The target is a bacterial Uma2 family endonuclease, or possibly one domain of it: MDLLIDTLYASWSGPTAHRPFMAMANVALYFALRQQPLVPDVLISLDVEPPADVWKKENRSYFIWEYGKPPDVVVEIVSNRKGQELGYKLNQYARLGIAYYIVYDPTRLLSNKTLHVYTWKDARYQESKKTWLPAVELGVTLWTGAYRGMEATWLRWQDEAGHLLLTGQERAAVAEGRAEVAEERAEVAEEQAALERERAERLAAQLRALGVEPE

The starting binder is a nanobody: QVQLVESGGGSVQAGGSLRLSCAASGNTSDIATMGWFRQGPGKEREGVASISLDEPYTYYTDSVKGRFTISQDNAKNTIYLQMNSLKPEDTAMYFCAGSPDWFLQPPPEELFDYWGRGTQVTVSS

Here is the predicted structure of the unmutated complex.
């Protein structure tokens, strides 16, 4: 779930027109007084501003009435069969009107597949077979690779073309690779220019030996 | 209940082309992704290309980008792998596979539940 947060802050400017966003991991989502909060693994909310003082306790929770809206996306990562991500939690998130509910079940504890995407329509969720979430302009995909030294299949964000949103570390590696290619191209260009100068100098010398002045 | 049958393998000289087909039959309604894996001599099986059947997303391993094209014919429950500019290192047994999960990159072998028997592709230099 750190991978889902890190890539958003490293590589995403929000949807079109650069709408502000907030992404949080493992925070309490309060939707009513005297009700037990929900604790999604990840939430994303558009058109809200991060709190100025992150050290206050209330700024480490999502109070729907203080932000004036529910989150737009909630992600639950299944770790056991008792979390009820396809039962109780699905119903609760639907009551809150959260536009997208994503369940990642890497070991298929709840079903025969690892990824469920639910779209809110007509006051309930409908399961989608699509990875693109139009209202937030994000897509999801499954990616196998190393993160923080662990090889696994991870849930990741992607753009509409299917390109992964990168971590800061991945962006740095891409930038280093581009710098290396540019240096190689510059070296090749310098070698070509030197060869062309040598060729021109040989031709000029041949012309002088024949009594012709270069023009 | 799901059967995947590959065809189109064979021998070709380097620089040549082949088109692989994979026909799916049986209870195919829960297949969301289909793809091609290959296993070369003395190598582990690796993902080559995959396609999400309900979305236009495709994946290609780096060594085949620009040379191979995966496509589908939903009317026939068939996917294809057009392999152009073939190289001797493309020599492998090619397997068709299916998964209930949709877009996967790179496609992890563990998430593919349905497998064909494979078709041999041999590229001579």
């Amino acid at each position: 779930m750190d991978l889902l947060i890190d890539t958003l802050y490293a590589s995403w400017s929000g949807p079109t027109a650069h709408r502000p966003f907030m992404a949080m991991a493992n925070v309490a989502l309060y939707f009513a007084l005297r009700q037990q909060p929900l604790v999604p693994d990840v939430l994303i909310s558009l058109d809200v501003e991060p709190p100025a003082d992150v050290w206050k306790k209330e700024n480490r929770s999502y109070f729907i009435w203080e932000y004036g809206k529910p989150p737009d996306v909630v992600v639950e990562i299944v770790s056991n069969r008792k979390g009820q991500e396809l039962g109780y939690k699905l119903n609760q998130y639907a009551r809150l009107g959260i536009a997208y509910y994503i369940v990642y079940d890497p070991t298929r504890l709840l079903s025969n597949k690892t990824l469920h995407v639910y779209t809110w329509k007509d006051a309930r969720y409908q399961e989608s077979k699509k990875t693109w979430l139009p209202a937030v302009e994000l897509g999801v995909t499954l990616w196998t690779g190393a993160y923080r030294g662990m090889e696994a299949t991870w849930l990741r964000w992607q753009d509409e073309a299917g390109h992964l949103l990168l971590t800061g570390q991945e962006r740095a590696a891409v930038a280093e690779g581009r710098a290396e290619v540019a240096e190689e191209r510059a070296e090749v260009a310098e070698e070509q220019a030197a060869l062309e100068r040598e060729r021109a100098e040989r031709l000029a010398a041949q012309l002088r030996a024949l009594g012709v002045e270069p023009e | 209940q799901v059967q995947l049958v590959e065809s189109g393998g064979g021998s070709v000289q380097a620089g040549g082309s082949l088109r692989l087909s994979c026909a799916a039959s049986g209870n195919t309604s829960d297949i969301a992704t289909m793809g091609w894996f290959r296993q070369g001599p003395g190598k582990e099986r690796e993902g080559v290309a995959s396609i999400s059947l309900d979305e236009p997303y495709t994946y290609y391993t780096d060594s085949v980008k620009g040379r191979f094209t995966i496509s589908q014919d939903n009317a026939k429950n068939t996917i294809y792998l057009q392999m152009n500019s073939l190289k001797p290192e493309d020599t492998a047994m090619y397997f068709c596979a299916g998964s209930p999960d949709w877009f996967l990159q790179p496609p992890p072998e563990e998430l593919f539940d349905y497998w064909g028997r494979g078709t041999q592709v041999t590229v001579s230099s």

The site combines target strands, including L115 and T141 to T144, with loops bearing R108, K113 and T131. The nanobody reaches it through CDR3 and CDR2. Numbering runs sequentially along each chain, without an antibody scheme. Every structure and binding verdict here is computed, and none is measured. Each mutant is built on the incumbent, the best design so far.

What happens with the binder swaps S29R in CDR1 and S99F in CDR3? S29 grazes target K129, and S99 grazes target R108. Predicted binding is weaker, and no reliable pose emerges. Arginine may repel the lysine, or phenylalanine may crowd the interface, but the pair cannot tell us which.

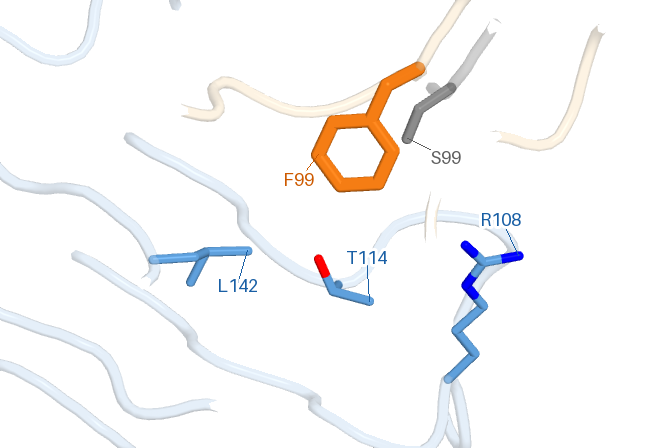
S99F near target R108, T114 and L142, with the old side chain gray, the new one orange and target residues blue. The close-ups each come from a single predicted structure, whose polar contacts are dashed; the text follows the consensus of the predictions, so the two can differ.

How about F103M with P108L, both in CDR3? F103 rests against target T141 and Q158, and its backbone hydrogen-bonds to T141 and L142. Binder P108 brushes target T144 and T153. The pair is predicted to be harmful, leaving the placement uncertain. Giving up either ring could loosen the loop.

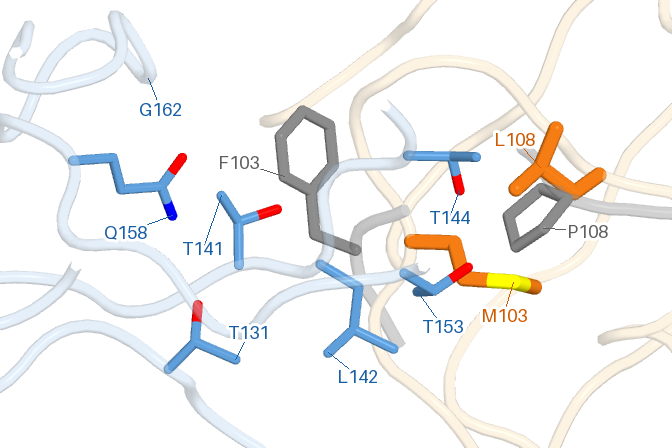
F103M and P108L, with target residues including T141, L142, T144 and T153.

Can D101E and D113N stand in for CDR3's aspartates? Both originals form salt bridges with target R108. D101 also hydrogen-bonds to T114 and the backbone of T114 and L115, and touches K113 and L142. The swaps are predicted to destabilize the complex greatly, and no dependable pose is found. One lengthens an acid and the other removes a charge, so either could upset the pairing with R108.

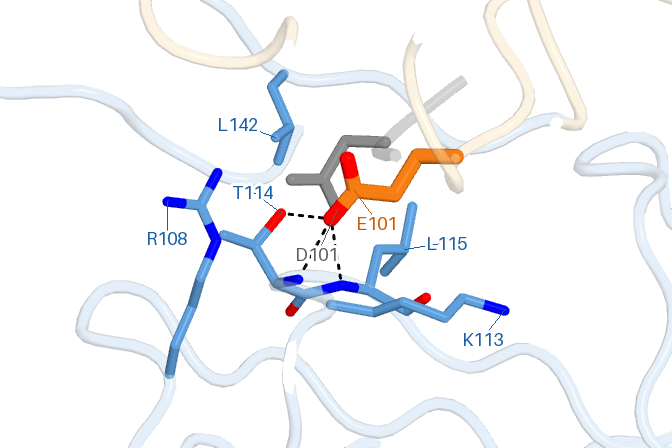
D101E beside target R108, K113, T114, L115 and L142.

What does a single hydroxyl do, in F103Y? The binder's phenylalanine lies against target T141 and Q158. Predicted binding is far weaker, with no settled arrangement. Perhaps the hydroxyl finds neither room nor a partner.

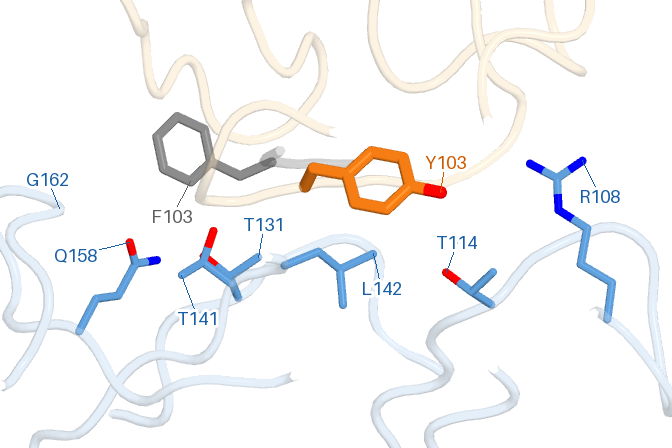
F103Y overlaid on the incumbent's pose, near target T141, L142 and Q158.

And Q105H, further along CDR3? Q105 pairs its backbone with target L142 and T144, hydrogen-bonds to the G162 backbone and touches L164. This swap is predicted to be strongly deleterious, and the binder cannot be placed reliably. A rigid ring may fit poorly where a slender amide sits.

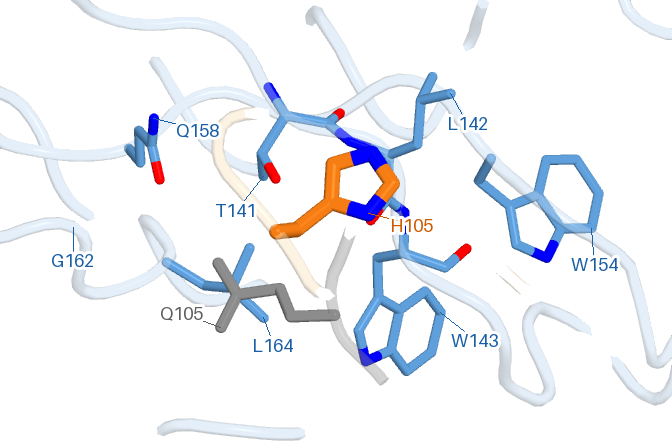
Q105H overlaid on the incumbent's pose, near target L142, G162 and L164.

What if its neighbor changes, in P106Q? The binder's proline sits against target T144. The swap is predicted to diminish binding and yields no trustworthy pose. Proline restricts the backbone, so its role may be to shape CDR3.

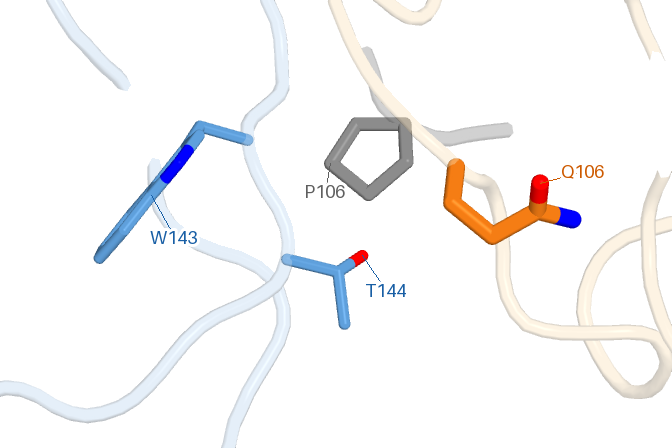
P106Q beside target W143 and T144.

Over in CDR2, what comes of Y57D? Y57 contacts target E160 and G162 and hydrogen-bonds to the E160 backbone. The change is predicted to be very harmful, with no clear docking. A likely reason is the new negative charge near the target's acidic D159 and E160.

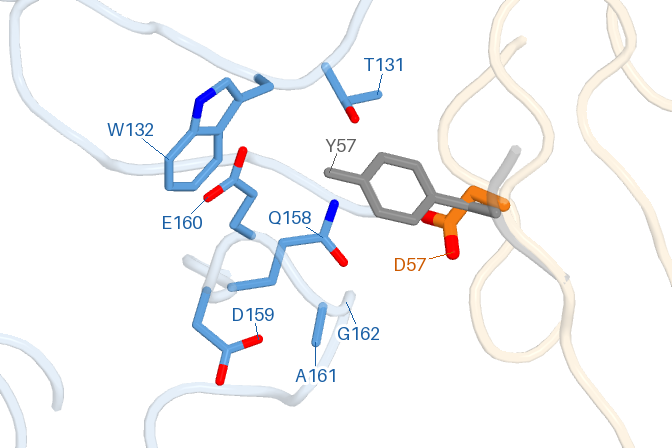
Y57D overlaid on the incumbent's pose, near target D159, E160 and G162.

What about W102T in CDR3? The tryptophan spreads across target L115, H116, V117 and T131. Predicted binding is stronger, and this mutant becomes the incumbent. Threonine keeps the contacts with L115 and T131 and gives up the others. Lost contacts do not explain a gain, though a smaller residue may let the loop seat more comfortably.

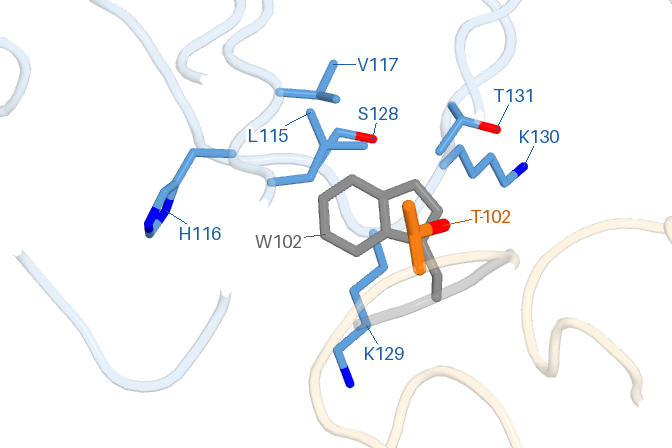
W102T among target L115, H116, V117 and T131.

With T102 in place, how does P106V fare? The proline still leans on target T144. Valine is predicted to destabilize the complex severely, and no convincing pose results. It is nonpolar and similar in size, which suggests that proline's backbone constraint is what counts.

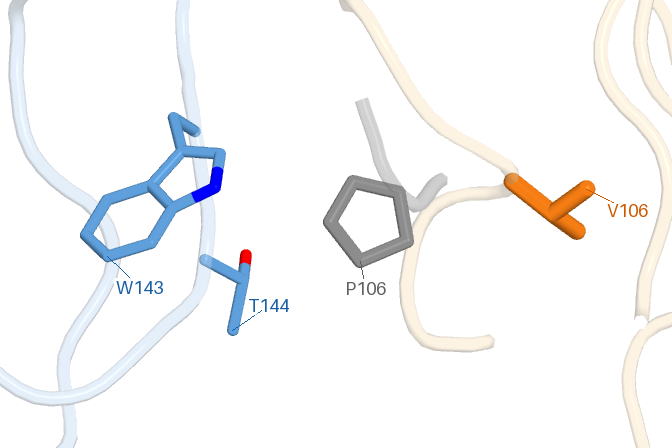
P106V next to target W143 and T144.

What follows from F103G with D113S? In this incumbent, F103 hydrogen-bonds through its backbone to target T141, and D113 pairs with target R108. Predicted binding is much weaker, and the binder's position is unresolved. A ring and a charge vanish together, so their effects cannot be separated.

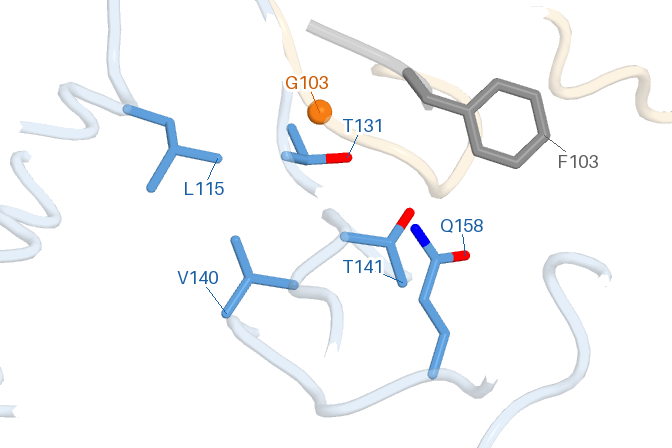
F103G overlaid on the incumbent's pose, near target T131, T141 and Q158.

Suppose we make D101T alone? The aspartate holds its salt bridge to target R108 and its hydrogen bonds to T114 and L115. The swap is predicted to diminish binding sharply, leaving no credible pose. Threonine can hydrogen-bond, but probably cannot replace a carboxylate between the arginine and the target backbone.

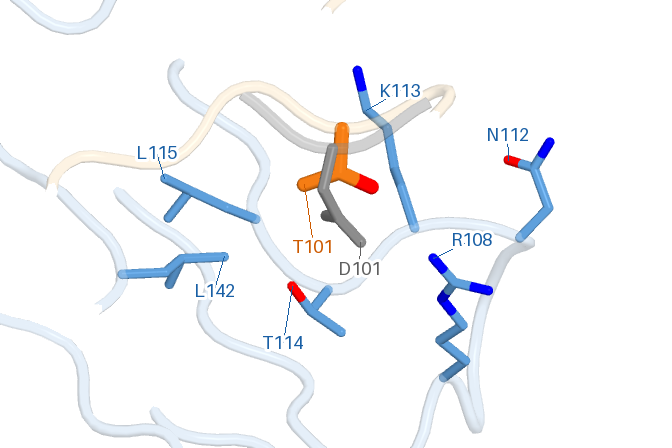
D101T overlaid on the incumbent's pose, near target R108, T114 and L115.

What do Y57N and Q105N do together? Y57 now lies against target A161 and G162, while Q105 pairs its backbone with L142 and T144. The combination is predicted to be beneficial, and both swaps join T102 in the new incumbent.

N57 has no lasting target contact, whereas N105 touches T144 and hydrogen-bonds to its backbone. Binder F103 gains contacts with target L142 and T153, and binder L104 with target T141. In CDR2, D54 lets go of target K129, and E55 of K130 and the T131 backbone. The grip seems to shift toward CDR3, though neither swap can be credited alone. Asparagine avoids aspartate's charge at 57 and histidine's bulk at 105, which may be why it is accommodated.

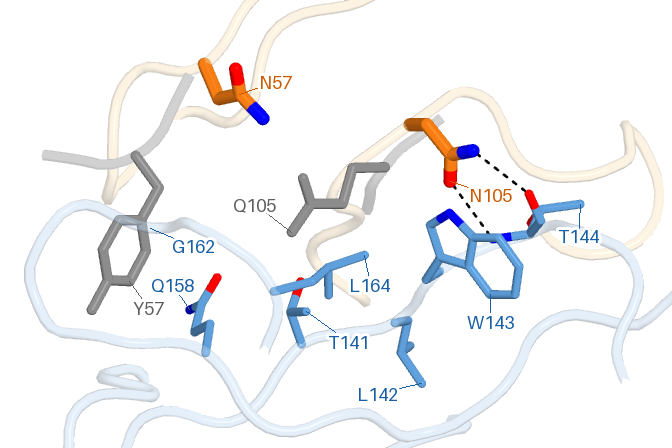
Q105N and Y57N, with target residues including L142, T144, G162 and L164.

How does P106V behave in this background? The proline now makes only glancing contact with target T144. The swap is again predicted to be highly deleterious, with no well-defined pose. So large an effect from so little contact points to loop shape.

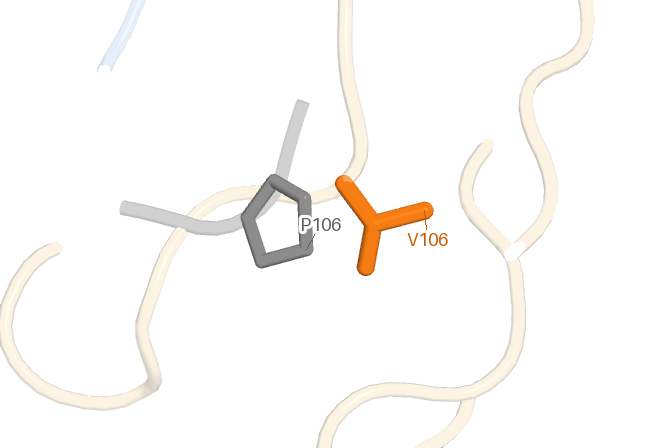
P106V, with no target residue close enough to be drawn.

What would D101S do? D101 still links target R108, T114 and L115. Predicted binding is far weaker. The nanobody adopts a different pose, in which S101 hydrogen-bonds to target T131 and its backbone. Like threonine, serine lacks the charge that seems to anchor the loop at R108.

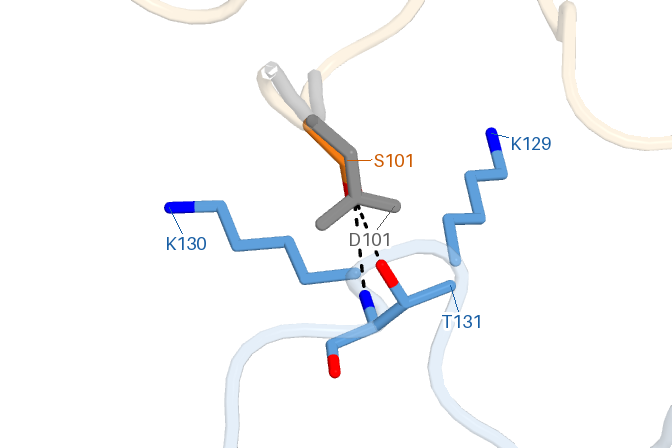
D101S, with the old binder overlaid on the new pose, near target K129, K130 and T131.

And a different CDR3 proline, in P100G? P100 rests on target N112 and K113. This swap is predicted to be neutral, so the incumbent stays. Glycine only skims K113, suggesting that neither this ring nor its contacts contribute much.

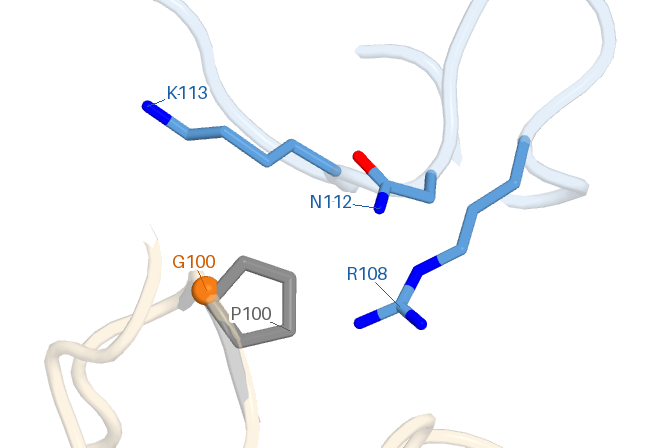
P100G near target R108, N112 and K113.

What does F103V bring? The phenylalanine now nestles against target L142 and T153. Valine is predicted to be very harmful. It contacts T131 and T141 instead, and its backbone hydrogen-bonds to T141 and L142. Binder L104 touches L142 but loses its backbone bond there and its contacts with T141 and L164, while N105 takes up backbone pairing with L142. Binder D54 regains target K129. The loop appears to slip along the strand, perhaps because valine cannot fill the ring's place.

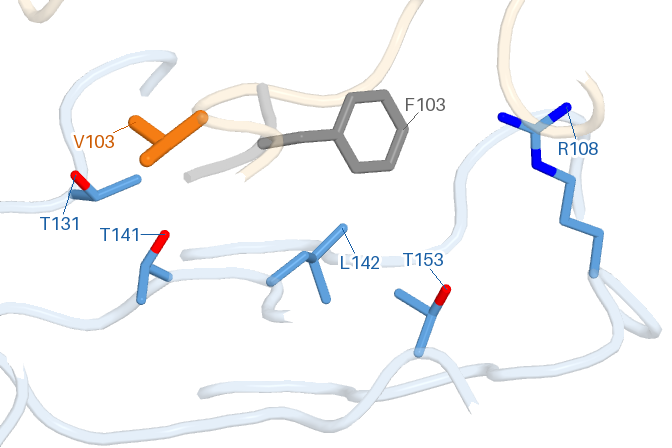
F103V among target T131, T141, L142 and T153.

The best design overall carries Y57N, W102T and Q105N: QVQLVESGGGSVQAGGSLRLSCAASGNTSDIATMGWFRQGPGKEREGVASISLDEPNTYYTDSVKGRFTISQDNAKNTIYLQMNSLKPEDTAMYFCAGSPDTFLNPPPEELFDYWGRGTQVTVSS

Its predicted binding is far stronger than that of the starting design, and the modelled interface is moderately confident.

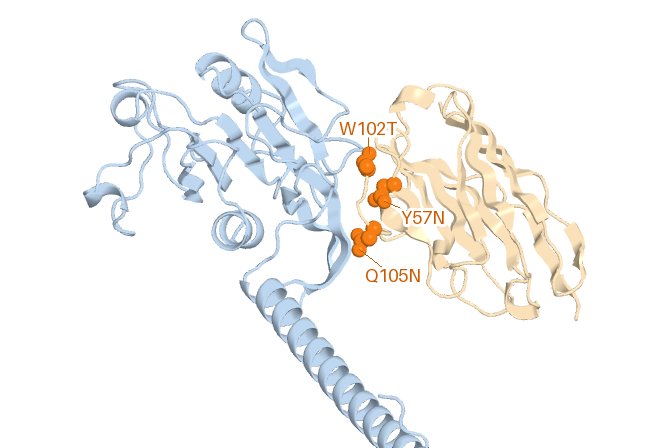
The whole final complex, with the target pale blue, the binder pale orange and side chains that differ from the start as orange spheres.

What, then, does this target want? The predictions favor an interface carried by CDR3. Aspartate at binder position 101 meets target R108, T114 and L115. D113 also pairs with R108, although it is never changed alone, and binder L111 contacts R108 and T153. Along the target strand, phenylalanine at 103 covers L142 and T153, while leucine at 104 touches T141 and L164 and pairs its backbone with L142. Proline at 106 probably holds the loop's shape.

The predictions also prefer threonine to tryptophan at 102, and small neutral amides at 57 and 105 as a pair, while position 100 tolerates glycine. They argue against a neutral side chain at 101, tyrosine or valine at 103, histidine at 105, replacing the proline at 106, and an aspartate at 57 beside the target's acidic loop.